Engineer: The target is a DUF3291 domain-containing protein from Alphaproteobacteria: MRLAELNVGYARYPLDDPRMAGFMDNLDKLNALAELSKGYIWRMKSDSGNATDLAVPGDEELISNMSVWEDVESLGDYVFNTIHAKFYEKRPAWFENMTRHHFVMWWIEDDHIPTLEEAMQRLAHLQEHGSSDHAFGWDAVDMTAYRQCEIAAE

The starting minibinder is: SKEEVERAVRELERAGLSPEEIIRILLYAAARAPTKQEYGEIADAVLEVAFEGFPDDSEKQDEVFELLKKVFRMPPEEAEEYLRKYFEEKSQ

Predicted structure:
């Protein structure tokens, strides 16, 4: 079994706006760091090298990012124990606050390649039912091993 | 290890080294990293020092990232030579 994750958001400004530069100019750094991280398997990307130009079916303004990791610990080490945590803390400056979950994890078979449609169904399940064996957030994970970076609980 | 890299950075900061000096040391360490995982730990530290030391200088942050990418793609001896030439030119 491997761990898949999806995060989504609506950008507050056009992606080429200077107010988005802290996000857009550092995507390559964060993606490169993920690819060097223990337990990294792959990430969704276009020929651009990132996923900001991949449309979510039925919602072209929604920005999404998806990746696959060996386990939750490997993903957590990247998310909370690298510079990624500092960029996540700045998320409210670049993306609209959402009233529902914007991040989901779920288990996949080792040779499965998740699709964006599949990922959006997992996110919807988490949003409707909360964390379960089908779809879960960080509230279902023991967080004692990670840096003090505050996690949005919901 | 990640803890060893973080401790080394804190020691260099306490010794009064600038972000530029610390990044130089870490880039040489990255060039000699024996594994992809160890390289990644050092690369994270380089980026953390660059982000904290030059928070409003995206051009310098990008320059540091380009150095990391070049060092990763080179054999150790070639990477060390590249860094030596880079830093020699920068000191001019």
């Amino acid at each position: 079994m491997r761990l898949a994750e999806l995060n989504v958001g609506y950008a507050r400004y056009p992606l080429d706006d200077p107010r988005m530069a802290g996000f857009m100019d550092n995507l390559d750094k964060l993606n490169a760091l993920a690819e060097l991280s223990k337990g990294y398997i792959w990430r969704m990307k276009s020929d651009s090298g990132n996923a900001t130009d991949l449309a979510v079916p039925g919602d072209e303004e929604l920005i999404s990012n998806m990746s696959v990791w060996e386990d939750v610990e490997s993903l957590g080490d990247y998310v909370f124990n690298t510079i990624h945590a500092k960029f996540y803390e700045k998320r409210p400056a670049w993306f609209e606050n959402m009233t529902r979950h914007h991040f989901v994890m779920w288990w996949i078979e080792d040779d499965h390649i998740p699709t964006l449609e599949e990922a959006m169904q997992r996110l919807a399940h988490l949003q409707e039912h909360g964390s379960s064996d089908h779809a879960f957030g960080w509230d279902a994970v023991d967080m004692t091993a990670y840096r003090q970076c505050e996690i949005a609980a919901e | 290890s990640k803890e060893e890299v973080e401790r080394a950075v804190r020691e260099l900061e306490r010794a009064g080294l600038s972000p530029e000096e610390i990044i130089r040391i870490l880039l040489y360490a990255a060039a000699r990293a024996p594994t992809k995982q160890e390289y990644g730990e050092i690369a994270d530290a380089v980026l953390e020092v660059a982000f904290e030391g030059f928070p409003d200088d995206s051009e310098k942050q990008d320059e540091v990232f380009e150095l990391l990418k070049k060092v990763f793609r080179m054999p150790p001896e070639e990477a060390e030579e590249y860094l030596r030439k880079y830093f020699e030119e920068k000191s001019q």

How does it sit?

Analyst: Mainly through helices 3 and 4. Binder Y39 and F72 lean on target L36, F65 covers target D28, K29 and A32, and F51 meets target I83 and F87. Binder E48, E52 and D62 form salt bridges with target R147, K86 and K29, respectively. All structures and outcomes here are computed predictions, untested by experiment.

Engineer: Would a mutant with K36->V, Y39->V, Q61->A and F72->V be preferred over the start, our reference?

Analyst: No, the reference is predicted to bind far better. The three valines only graze target L36, probably too short to cover it, and the hydrogen bond to target E35's backbone disappears. A61, like the glutamine, makes little contact.

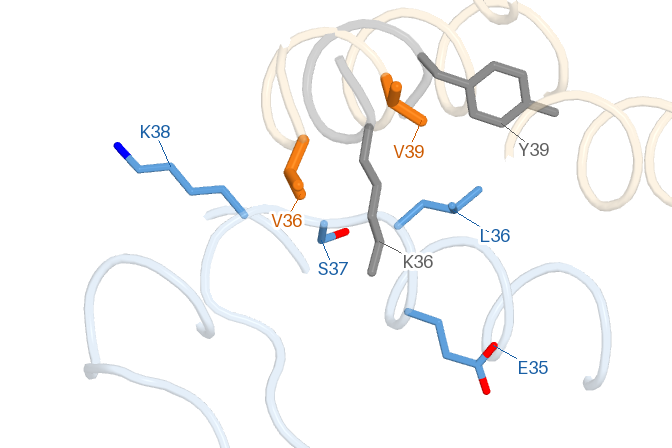
K36->V and Y39->V near target E35, L36 and K38, with old side chains gray, new ones orange and target residues blue. The close-ups each come from a single predicted structure, whose polar contacts are dashed; the text goes by what most predictions agree on, which may be fewer bonds.

Engineer: If D44->N and E52->D were adopted, would they be worth keeping?

Analyst: Yes, predicted binding improves, making this the reference. N44 keeps the hydrogen bond to target I83's backbone, and D52 still pairs with target K86. A neutral amide may be easier to bury than a charge, but neither mutation is isolated.

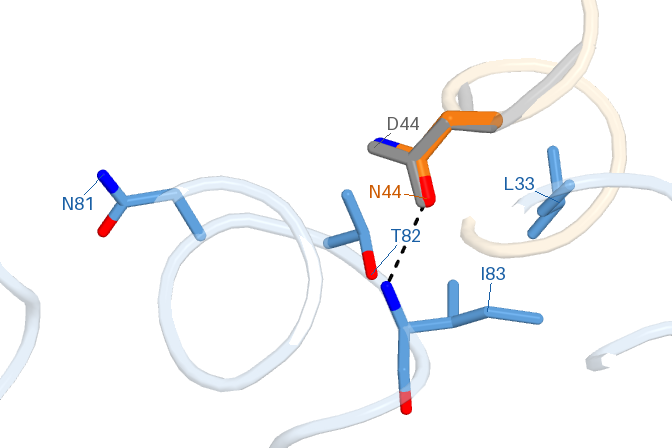
D44->N beside target L33, T82 and I83.

Engineer: Summarise the binding consequence of K36->F, N44->D, E48->R and F65->L.

Analyst: Greatly reduced predicted binding, with no reliable placement on the target. Arginine replaces the acid that paired with target R147, so repulsion is one possible cause.

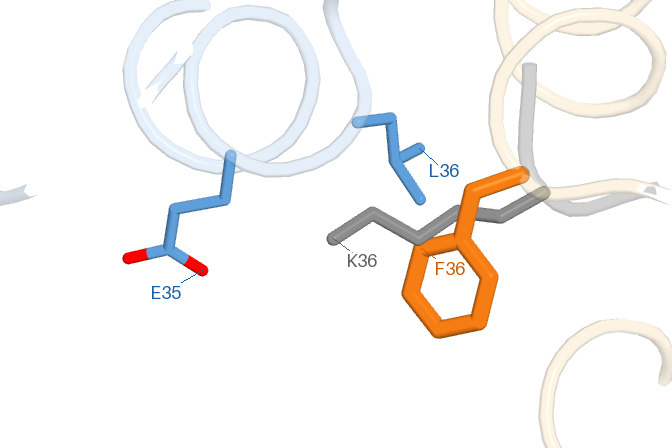
K36->F overlaid on the earlier pose, near target E35 and L36.

Engineer: Would K2->S, Q37->E, N44->F and F51->S be preferred?

Analyst: No, the reference is expected to bind far better. The mutant's position is uncertain. F44 cannot offer target I83 a side-chain hydrogen bond, and S51 lacks the ring that covered target F87; either might matter.

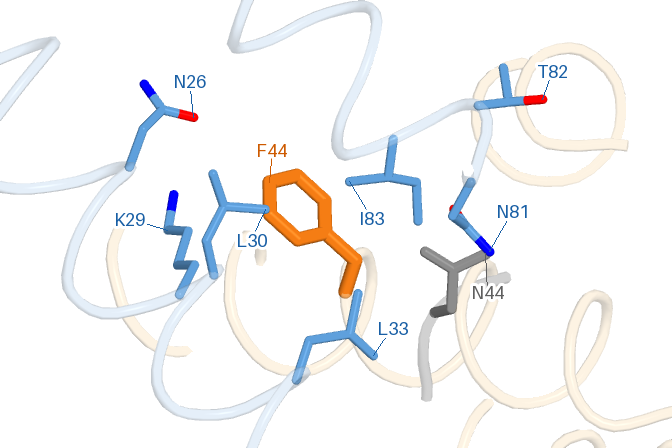
N44->F among target L33, T82 and I83.

Engineer: Are G40->E, L47->H, F51->L and D52->N worth adopting?

Analyst: No, predicted binding declines sharply, and no dependable pose emerges. Polar histidine may suit target L33 poorly, while N52 lacks the charge that paired with target K86.

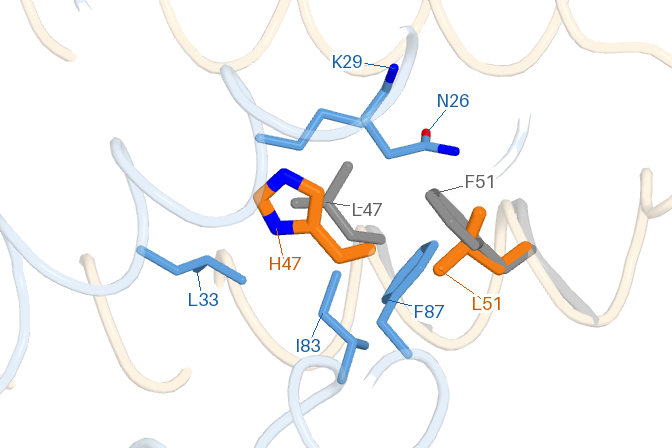
F51->L and L47->H overlaid on the earlier pose, near target K29, L33 and F87.

Engineer: What follows from L47->A and F51->Y?

Analyst: Reduced predicted binding. Alanine loses leucine's contact with target K29 and L33. Y51 hydrogen-bonds to target N26 but leaves target F87, and binder D52's salt bridge goes too. The new polar contacts apparently fail to compensate.

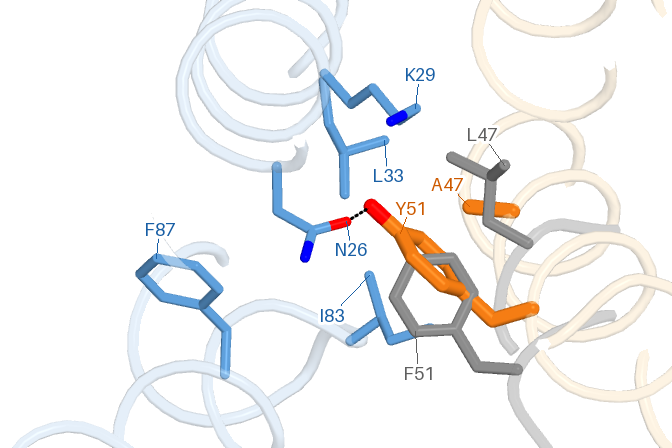
F51->Y and L47->A near target N26, L33 and F87.

Engineer: Would Q37->R with L47->Y beat the reference?

Analyst: No, the reference is modelled as binding far better. R37 puts positive charge beside target K38, and Y47 trades target K29 and L33 for I83. Repulsion and excess bulk are both plausible causes.

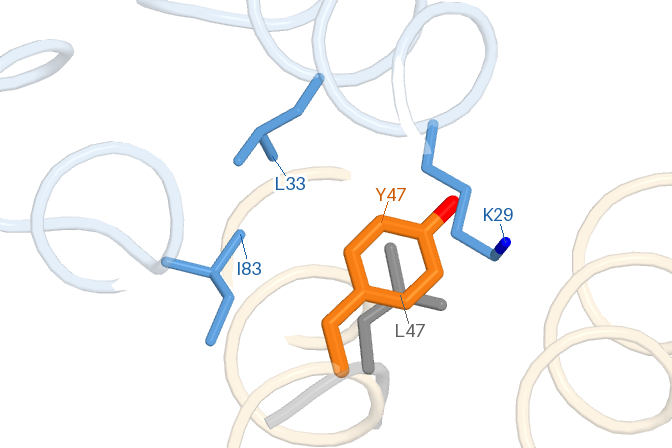
L47->Y beside target K29, L33 and I83.

Engineer: Would K2->E, K36->I, N44->T and E48->R be worth keeping?

Analyst: No, expected binding drops steeply, leaving the pose unresolved. The replaced residues all made hydrogen bonds to the target's backbone, at N81, E35 and I83, so several anchors may be lost together.

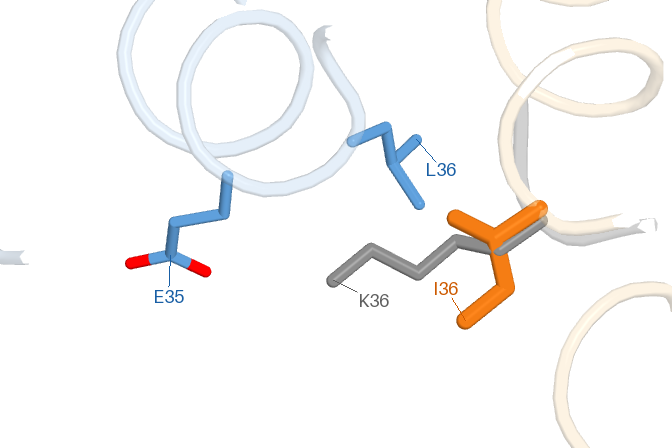
K36->I overlaid on the earlier pose, near target E35 and L36.

Engineer: Sum up Q37->E with N44->T.

Analyst: Much weaker predicted binding, without a trustworthy pose. Q37 lay against target K38, where an acid seems reasonable, so suspicion falls on threonine, perhaps too short to reach target I83's backbone.

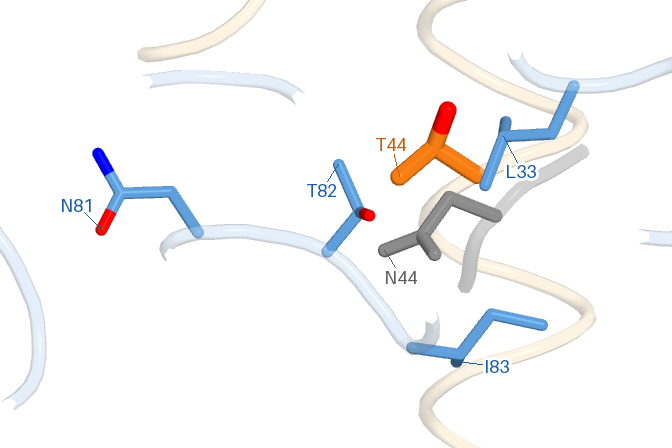
N44->T near target T82 and I83.

Engineer: Is Y39->R with N44->L preferable?

Analyst: No, predictions strongly favor the reference and cannot place this mutant reliably. Arginine replaces a ring against hydrophobic target L36, and leucine approximates asparagine's size without its hydrogen bonding. Either could be costly.

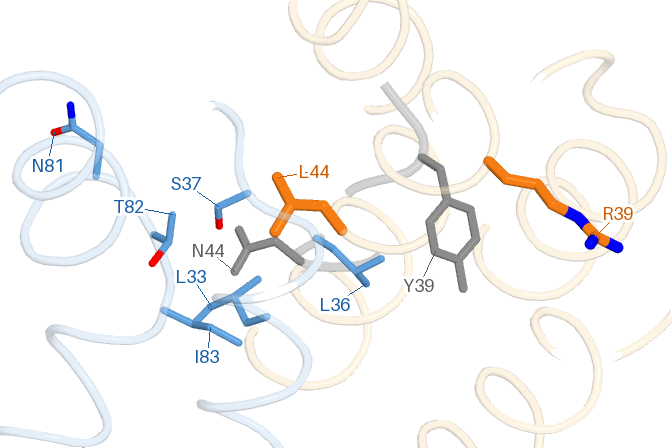
N44->L and Y39->R near target L36, T82 and I83.

Engineer: Should we adopt K36->H alone?

Analyst: No, computed binding declines. Histidine loses the hydrogen bond to target E35's backbone and only brushes target L36. Lysine's long, flexible chain probably reaches this spot more easily.

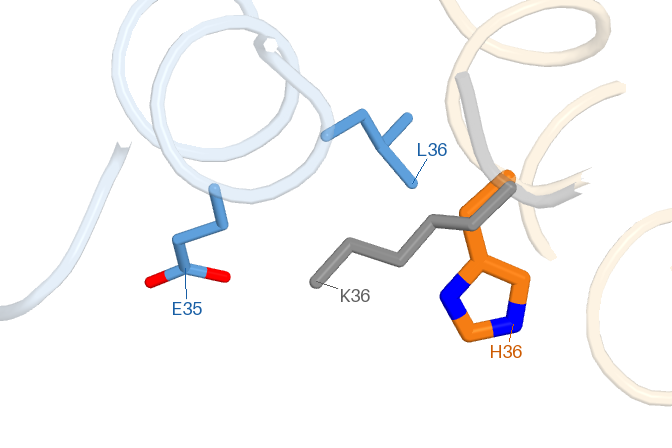
K36->H beside target E35 and L36.

Engineer: What is the consequence of K36->D, Q37->L, Q61->T and F65->L?

Analyst: Greatly reduced binding is predicted. L37 and L65 retain their target neighbors, and T61 gains a hydrogen bond to target K29. The clearest loss is D36 falling away from target E35 and L36, echoing the histidine.

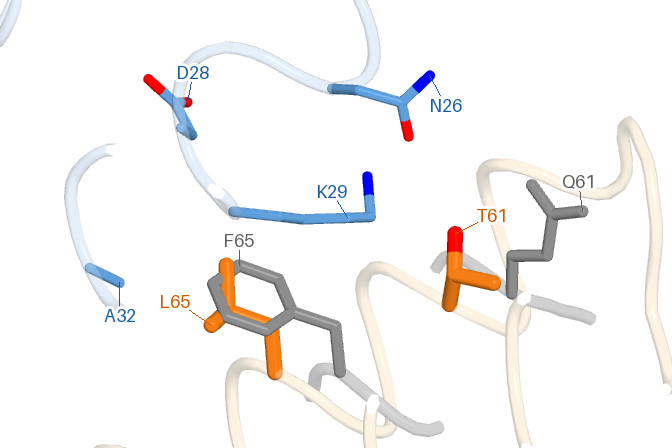
F65->L and Q61->T near target D28, K29 and A32.

Engineer: Would K2->R, N44->Q, F65->Y and F72->V be preferred?

Analyst: No, the reference should bind far better by prediction, and the mutant has no convincing pose. Glutamine may be too long for the site at target T82 and I83, and valine offers target L36 less surface, but blame cannot be assigned.

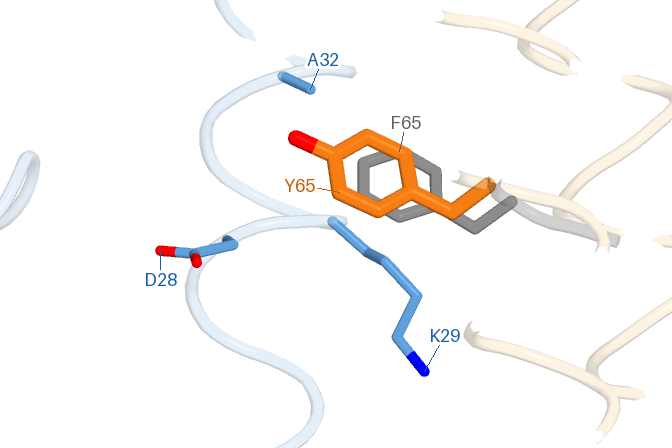
F65->Y near target D28, K29 and A32.

Engineer: Are E48->D and F72->L worth keeping?

Analyst: Not especially; predicted binding barely changes, so the reference stays. D48 switches its salt bridge from target R147 to K86, while L72 loses steady contact with target L36. Those original contacts look dispensable, unless the changes offset each other.

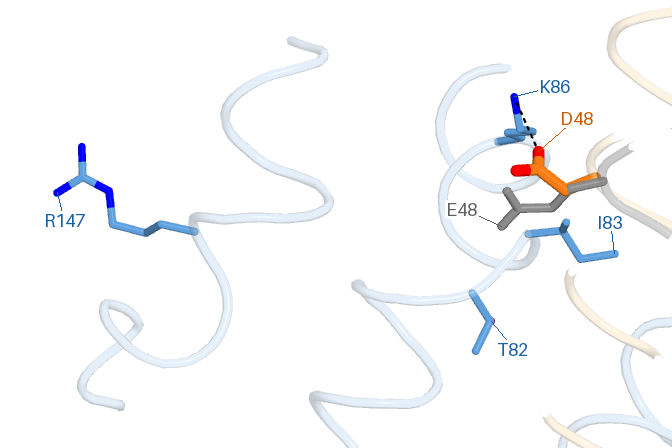
E48->D among target I83, K86 and R147.

Engineer: Summarise K2->E with F51->Y.

Analyst: Reduced predicted binding. E2 loses the hydrogen bond to target N81's backbone. Y51 adds hydrogen bonds to target N26 and K29 and keeps target F87, so position 2 is the clearer loss, though tyrosine may also carry a cost.

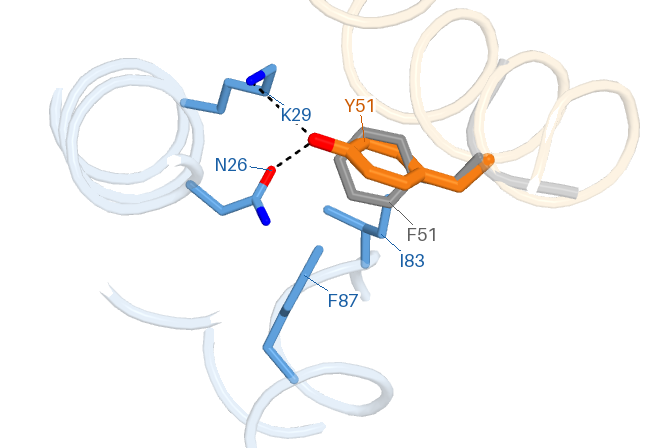
F51->Y among target N26, K29, I83 and F87.

Engineer: Would F65->W be preferred?

Analyst: Yes, it is predicted to bind better and becomes the reference. Tryptophan still covers target D28, K29 and A32 and adds a hydrogen bond to D28, which binder K69 now also pairs with. A broad ring bearing a hydrogen-bond donor seems to suit this partly acidic patch.

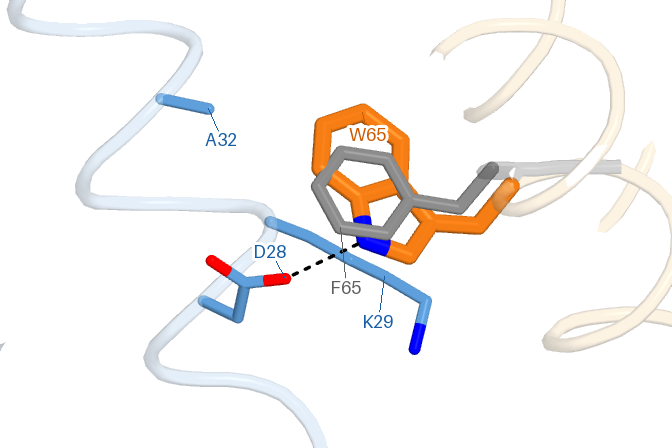
F65->W against target D28, K29 and A32.

Engineer: If K2->R, Q37->E, Y39->F and E48->L were adopted, would they be worth keeping?

Analyst: Yes, predicted binding improves, so they carry forward. R2 keeps its hold on target N81 and adds a salt bridge to target D77. E37 and F39 stay against target K38 and L36. L48 gives up its polar contacts but rests on target I83 and K86, and binder K69's salt bridge lapses. No single mutation can take the credit, though E37's presence strengthens the earlier suspicion of N44->T.

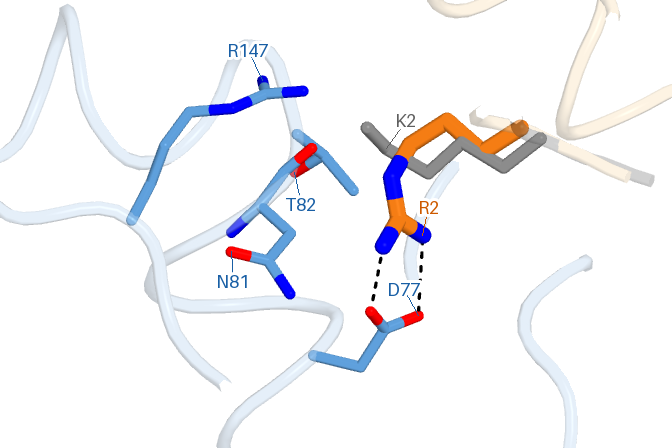
K2->R near target D77, N81 and R147.

Engineer: Which design is best overall?

Analyst: That last mutant, predicted to bind far better than the start, with a confidently modelled interface: SREEVERAVRELERAGLSPEEIIRILLYAAARAPTKEEFGEIANAVLLVAFDGFPDDSEKQDEVWELLKKVFRMPPEEAEEYLRKYFEEKSQ

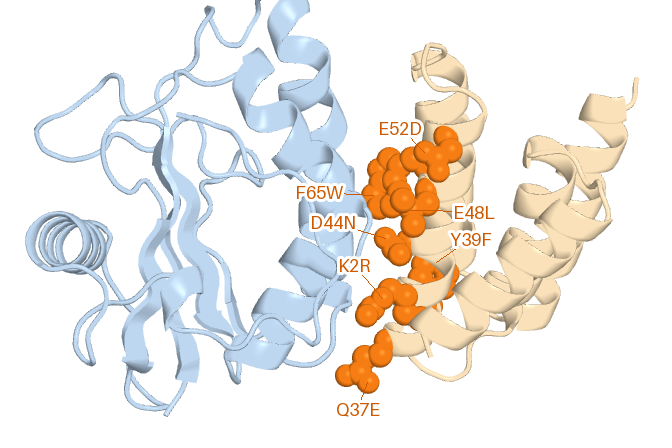
The final complex, with the target pale blue, the binder pale orange and side chains that differ from the start as orange spheres.

Engineer: What does this target want from a binder?

Analyst: The predictions favor a hydrophobic core: binder L47 and F51 over target K29, L33, I83 and F87, W65 over target D28 to A32, and an aromatic at 39 against target L36. Around it, they favor N44 for target I83's backbone, long basic side chains at 2 and 36, and acids at 52 and 62 facing target K86 and K29. Positions 48 and 72 appear more tolerant.

They disfavor histidine at 36 and, less certainly because those mutations come in groups, other replacements at 36 and 44, anything but leucine at 47 or phenylalanine at 51, and positive charge facing target K38 or R147.